# Shaping a nanobody against a PqqD family protein

The target, a PqqD family protein from Arenicella: MDTSKRYQQAPDCLLEDMDGDLLLYNPATATTLQLNGPSAIIWQLLNEQHSVAEIIAALQEAYPDQAAQIETDVLQAVSDFVAQSVIEVVPPEAVTSG

The starting nanobody, numbered sequentially along the chain: QVKLEESGGGLVQAGRSLRLSCAASEHTSSGSIMGWFRQAPGKERESVAVILSTGSDTSYADSVKGRFTISRDNAKKTLYLQMNSLKPEDTAVYYCAAFYYDRSRSVSWGQGTQVTVSS

In silico complex, binder last:
């Protein structure tokens, strides 16, 4: 996976709190993902402002005891979110060559 | 169970400022990742701002960038949201949230504080 990419939340996805659990609903596919603590944090950070690598680094700084697991968690969450169409890659600025 | 308690909401005129506070009344852990969310009538709860436990990395919704500032006071375990240049579309119940990097515990929410911005 290219961790230099940035992602943003897909525009129609809904985050709902159900008895202390977060559920991510995609109305385009009528699917629901249950988010746990790590997934919910990662989802909040996938808002075009951070690359995947920046998210990994920021979480490793915040939670050094889980640093080895954090990289795996972020990569898996991004992969799952892409597969469920709840995030989209943010295109880099295009440089038009003549 | 951690308890989060928001304060500082109220009725204000457009263009004015408010500062929201969130205190963790039964939780003293440093290192939680925290944020502010809001829910306008008839709409879903949306993220407003998130701050990582180190205090140096923040993320804002596009609609509040440049107007709102999230911060935390580690000594007081208190989260703040400075809301400047308020607009009527900022009217909502504002919730404090604490997110845990823990598979058995995901999020704790406050009860919410009402912010109403009149034109």
């Amino acid at each position: 996976m290219d961790t230099s990419k940035r992602y943003q939340q897909a525009p129609d996805c809904l985050l709902e709190d159900m008895d202390g659990d977060l559920l991510l609903y995609n109305p385009a596919t009528a699917t629901t993902l249950q988010l746990n603590g790590p997934s919910a944090i990662i989802w909040q950070l996938l808002n075009e402002q951070h690359s995947v690598a920046e998210i990994i680094a920021a979480l490793q700084e915040a939670y050094p005891d889980q640093a080895a697991q954090i990289e795996t968690d972020v990569l898996q969450a991004v992969s799952d979110f892409v597969a469920q169409s709840v995030i989209e890659v943010v295109p880099p600025e295009a440089v038009t060559s003549g | 169970q951690v308890k989060l308690e928001e304060s500082g909401g109220g009725l204000v005129q457009a263009g004015r400022s408010l500062r929201l506070s969130c205190a963790a009344s039964e939780h003293t852990s440093s290192g939680s990742i925290m944020g502010w969310f809001r829910q306008a009538p008839g709409k879903e709860r949306e993220s407003v701002a998130v701050i990582l436990s180190t205090g140096s990395d923040t993320s804002y919704a596009d609609s509040v960038k440049g107007r709102f500032t999230i911060s935390r006071d580690n000594a007081k375990k208190t989260l703040y949201l400075q809301m400047n240049s308020l607009k009527p579309e900022d009217t909502a119940v504002y919730y404090c949230a604490a997110f845990y990097y823990d598979r058995s515990r995901s999020v704790s929410w406050g009860q919410g504080t009402q912010v109403t911005v009149s034109s």

Every structure and effect here comes from computing and comparing predicted interfaces, and none is measured.

## CDR3 and its surroundings

Problem: Binder Y101, in CDR3, lies against target P38, I41, Y63, Q66, I70 and D73, and hydrogen-bonds to D73. What does Y101F do?

Solution: It ranks worse than the starting design, which remains our reference, the best design so far. No reliable pose emerges, but phenylalanine lacks only the hydroxyl, suggesting that the hydrogen bond matters.

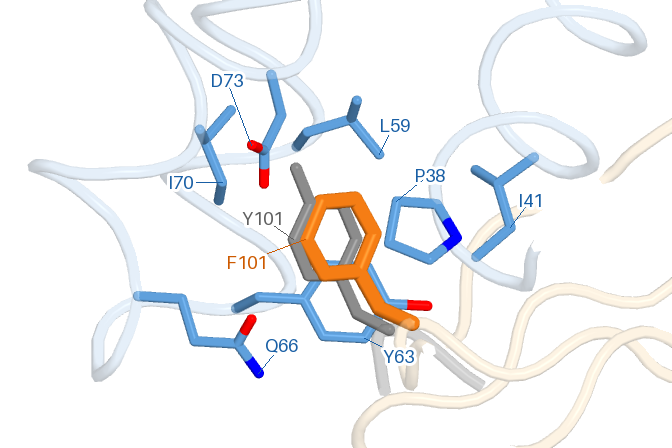
Y101F, with the old side chain gray, the new one orange and target residues, including I41, Y63 and D73, blue. Only one of the repeated predictions is pictured each time, with dashes for its possible hydrogen bonds; the description keeps to bonds found in a majority of the models.

Problem: Neighboring Y100 only grazes target G37, P38 and I41. What if both tyrosines change, in Y100N/Y101K?

Solution: The modelled interface deteriorates sharply. The binder cannot be placed confidently, and the two effects cannot be separated.

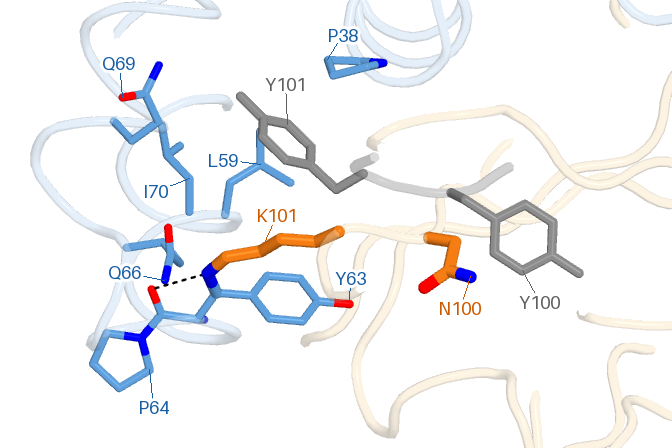
Y100N/Y101K near target P38, Y63 and Q66.

Problem: G31, in CDR1, brushes target Y63. How does G31A/Y101L fare?

Solution: It is predicted to bind far worse, and its pose is uncertain. Leucine offers neither ring nor hydroxyl, a plausible cause, though G31A may contribute.

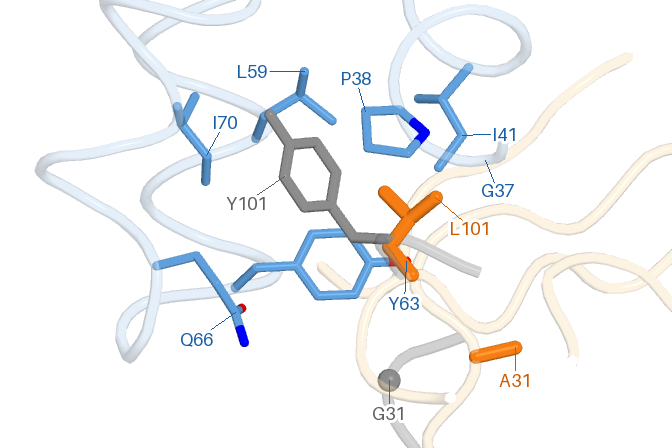
G31A/Y101L laid onto the earlier pose, near target P38, I41 and Y63.

Problem: What about Y100S alone, replacing the tyrosine that skims target G37, P38 and I41?

Solution: This step ranks worse. S100 faintly contacts target I41 and Y63, and binder R103 loses its salt bridge to target D73. Perhaps Y100 helps hold the loop in shape.

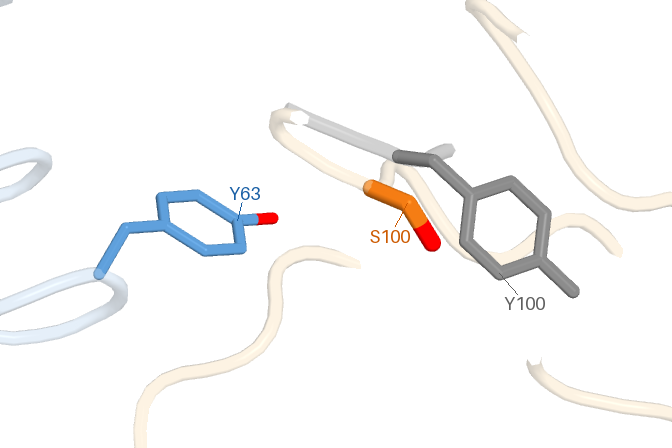
Y100S beside target Y63.

Problem: Y101V/R103Q replaces both CDR3 partners of target D73. What follows?

Solution: The pair is predicted to be strongly deleterious, leaving the reference unchanged. There is no dependable pose, but losing the ring, hydroxyl and charge together is a likely reason.

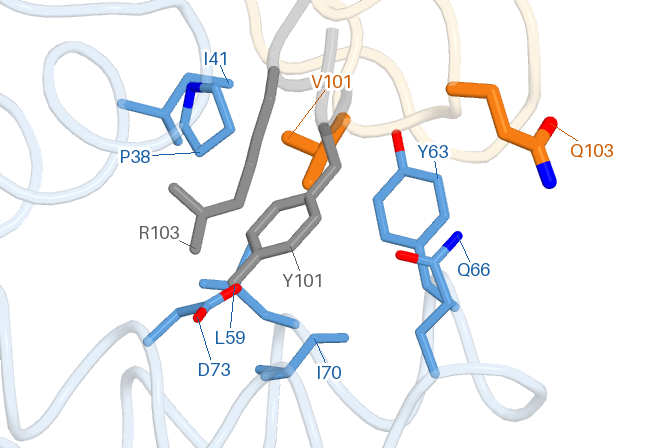
Y101V/R103Q near target P38, I70 and D73.

## The CDR2 edge

Problem: Binder D57 sits near target E61, another negative charge. What does D57I do?

Solution: The modelled interface improves, and this variant becomes the reference. I57 rests against target L45, H50, I55 and A58. Binder S32 gains packing and a hydrogen bond to target A62's backbone, and binder T58's backbone bonds to target N47. Trading repulsion for nonpolar contact probably explains the gain.

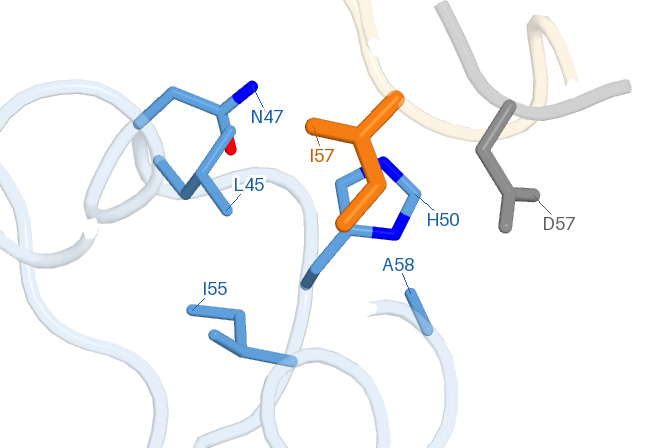
D57I among target L45, H50, I55 and A58.

## The central face

Problem: Y101 still sits among target P38, I41, Y63 and I70, bonded to acidic D73. How does Y101R compare?

Solution: It ranks far worse, with no trustworthy placement. A positive charge apparently cannot replace an aromatic ring in these largely nonpolar surroundings.

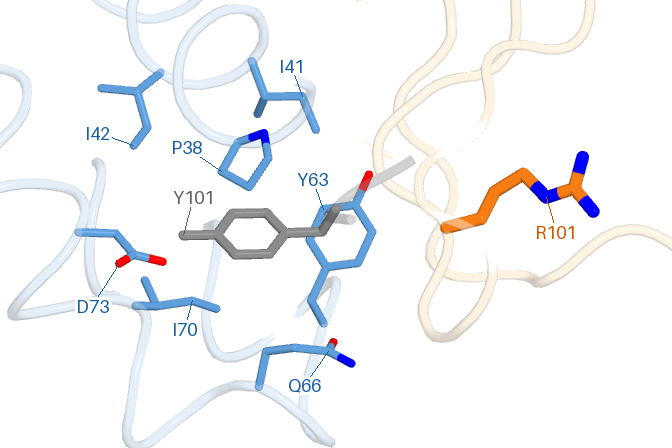
Y101R laid onto the earlier pose, near target I41, Y63 and D73.

Problem: S106, in CDR3, now leans on target L22. What happens with Y101K/S106G?

Solution: Predicted binding is much worse, and the pose is unresolved. Losing Y101 is the likely cause, although glycine might also loosen the loop.

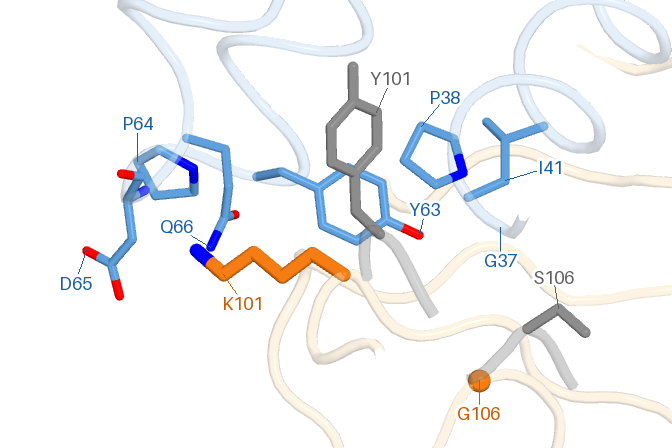
Y101K/S106G laid onto the earlier pose, near target P38, Y63 and Q66.

Problem: L52, in CDR2, contacts target L45 and A58. F99, in CDR3, contacts target L22, I41 and Q44, and its backbone bonds to Y63. What does L52W/F99K do?

Solution: The modelled interface deteriorates greatly and has no settled pose. Crowding by tryptophan, burial of lysine's charge, or both could be responsible.

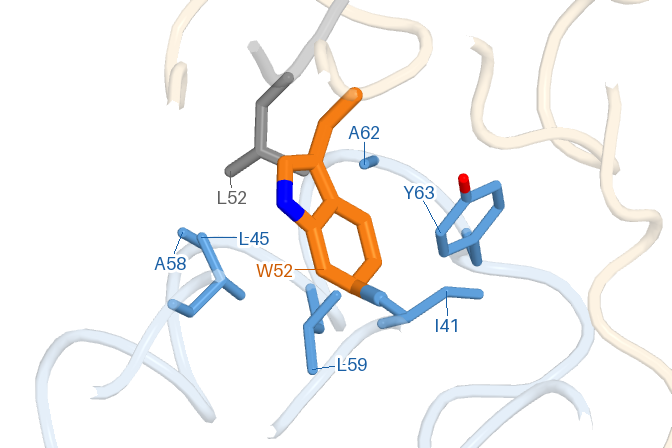
L52W near target L45, A58 and L59.

Problem: I33, in CDR1, touches target I41 and Y63 and, like binder F99, bonds to Y63 through its backbone. What about I33V/F99L?

Solution: The pair is predicted to bind better and joins D57I in the reference. V33 keeps the old contacts, while L99 keeps only target I41 and the backbone bond. Framework R45 loses contact with target D17. The contacts do not explain the gain, and neither substitution can claim it alone.

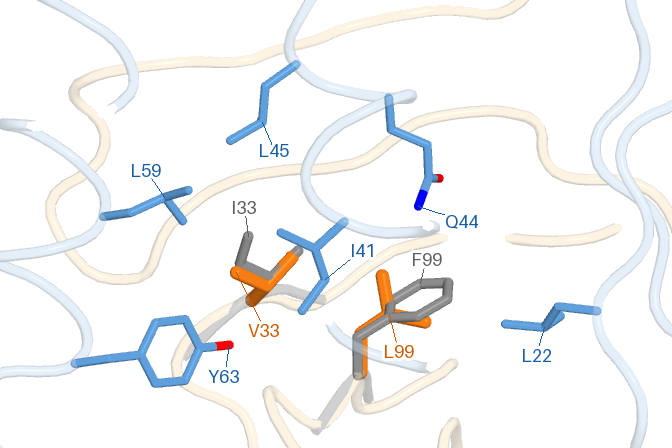
I33V/F99L near target I41, Q44 and Y63.

## Around the three loops

Problem: S104, in CDR3, has no lasting contact with the target. Does S104T matter?

Solution: It is predicted to be neutral and is not kept. T104 also stays clear of the target, which probably explains why.

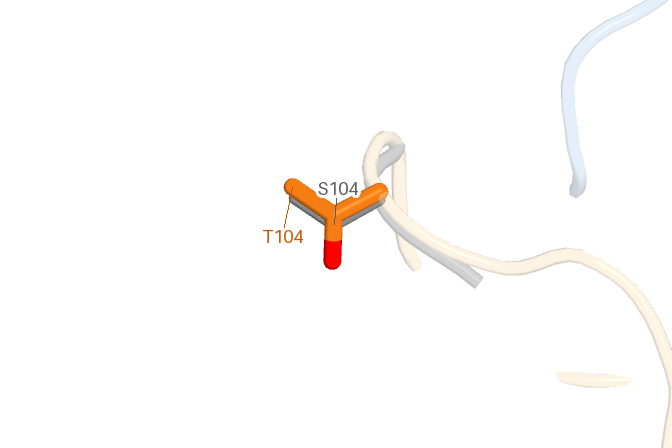
S104T, with no target residue near enough to draw.

Problem: V50, in CDR2, lies against target Q44. What comes of lengthening it with V50L?

Solution: It ranks about the same, so the reference stands. L50 reaches target L45 as well as Q44, but the added contact seems worth little.

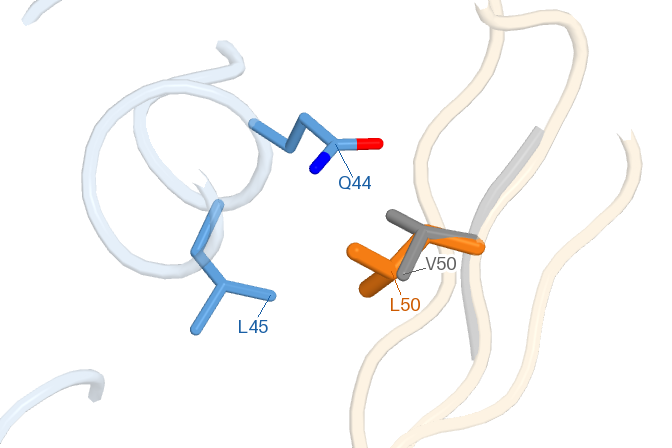
V50L beside target Q44 and L45.

Problem: S32, in CDR1, touches target A62 and Y63 and hydrogen-bonds to A62's backbone. How does S32V fare?

Solution: The modelled interface holds level, and S32 stays. V32 contacts target I41 and Y63 without the hydrogen bond. Binder L52 gains target A62, while binder Y101 loses target Q66. The gains and losses may cancel.

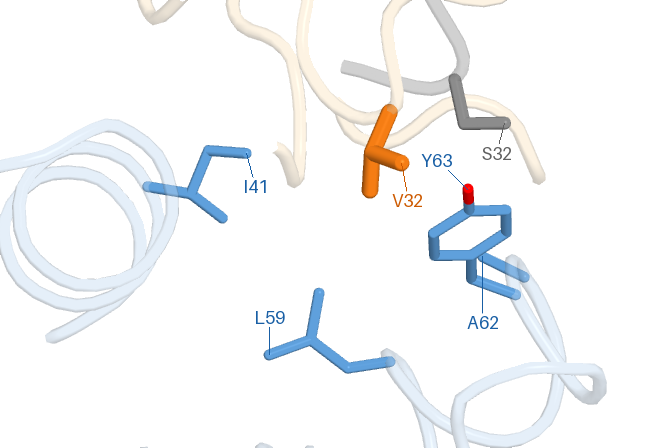
S32V near target I41, A62 and Y63.

Problem: Binder V33 meets target I41 and Y63, while binder R103 now only skims target N36 and P38. What does V33R/R103S do?

Solution: It is predicted to be deleterious and is dropped. R33 keeps target I41 and the backbone bond, but both it and binder S32 lose their packing against target Y63. S103 contacts target N36, binder V107 gains target L22, and binder R45 forms a salt bridge with target D17. Arginine may suit the nonpolar patch poorly, though this step does not isolate it.

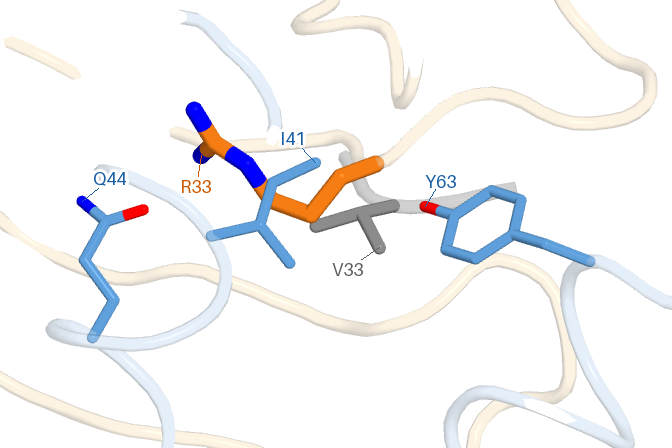
V33R near target I41, Q44 and Y63.

Problem: T58, in CDR2, bonds through its backbone to target N47, and D102, in CDR3, grazes target G37 and P38. What about T58S/D102I?

Solution: The ranking hardly moves, and neither is kept. Both positions retain their contacts, which may explain the tie. Elsewhere, binder R103 gains target P38 and a salt bridge to D73, binder V107 gains target L22, and binder S32 loses target Y63.

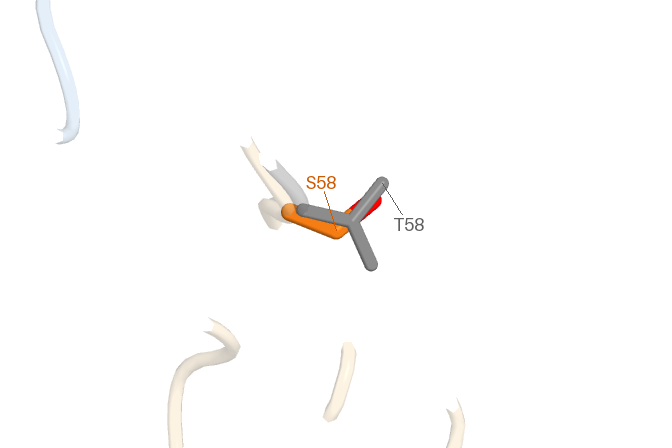
T58S, with no target residue close enough to show.

Problem: S53, in CDR2, lightly touches target A62, and binder D102 still brushes target G37 and P38. What does S53P/D102F do?

Solution: It ranks better and becomes the reference. P53 settles against target A62, and F102 against target Y63 and Q66. The backbones of binder G31 and T58 gain bonds to target Y63 and H50 respectively, and binder L52 reaches target L59. Binder S32 loses target Y63, and binder Y101 loses target Q66. Fuller nonpolar packing plausibly helps, but either substitution could be responsible.

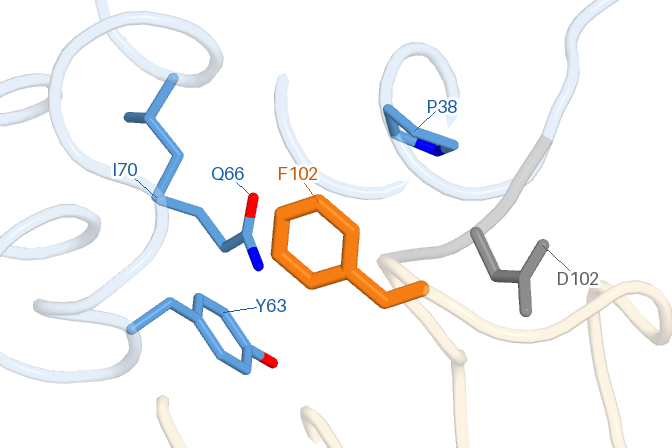
D102F near target P38, Y63, Q66 and I70.

## The whole interface

The best design carries I33V/S53P/D57I/F99L/D102F and ranks far better than the start, with a confidently predicted interface.

Its sequence: QVKLEESGGGLVQAGRSLRLSCAASEHTSSGSVMGWFRQAPGKERESVAVILPTGSITSYADSVKGRFTISRDNAKKTLYLQMNSLKPEDTAVYYCAALYYFRSRSVSWGQGTQVTVSS

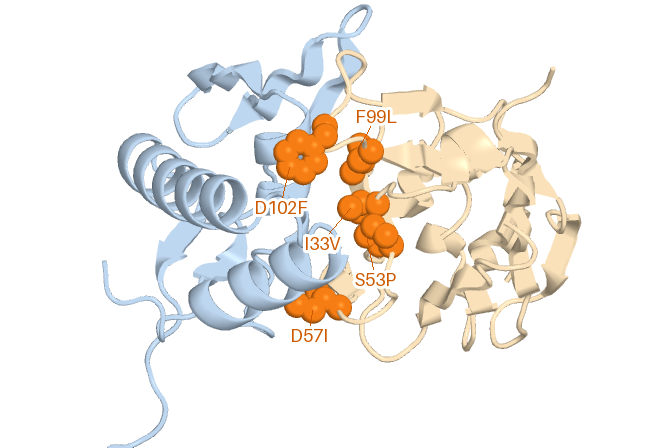
The final complex, with the target pale blue, the binder pale orange and side chains that differ from the start as orange spheres.

What does this target want? Above all, the predictions favor tyrosine at binder position 101, with its ring among target P38, I41, Y63 and I70 and a hydrogen bond to D73. Every variant lacking it ranks worse, even the one with phenylalanine.

They also favor nonpolar side chains along the target's helices. Binder V33 and L99 cover target I41, binder L52 and I57 meet target A58, binder P53 meets target A62, and binder F102 lies against target Y63 and Q66. Of the retained substitutions, only D57I is tested alone. Binder S47, S59 and W109 add hydrogen bonds to target Q44, N47 and D17 respectively, though no step probes them.

The predictions argue against shrinking binder Y100 to serine or leaving an acid at position 57 near target E61. More tentatively, they disfavor positive charges at binder positions 33 and 99, and a bulky ring at 52.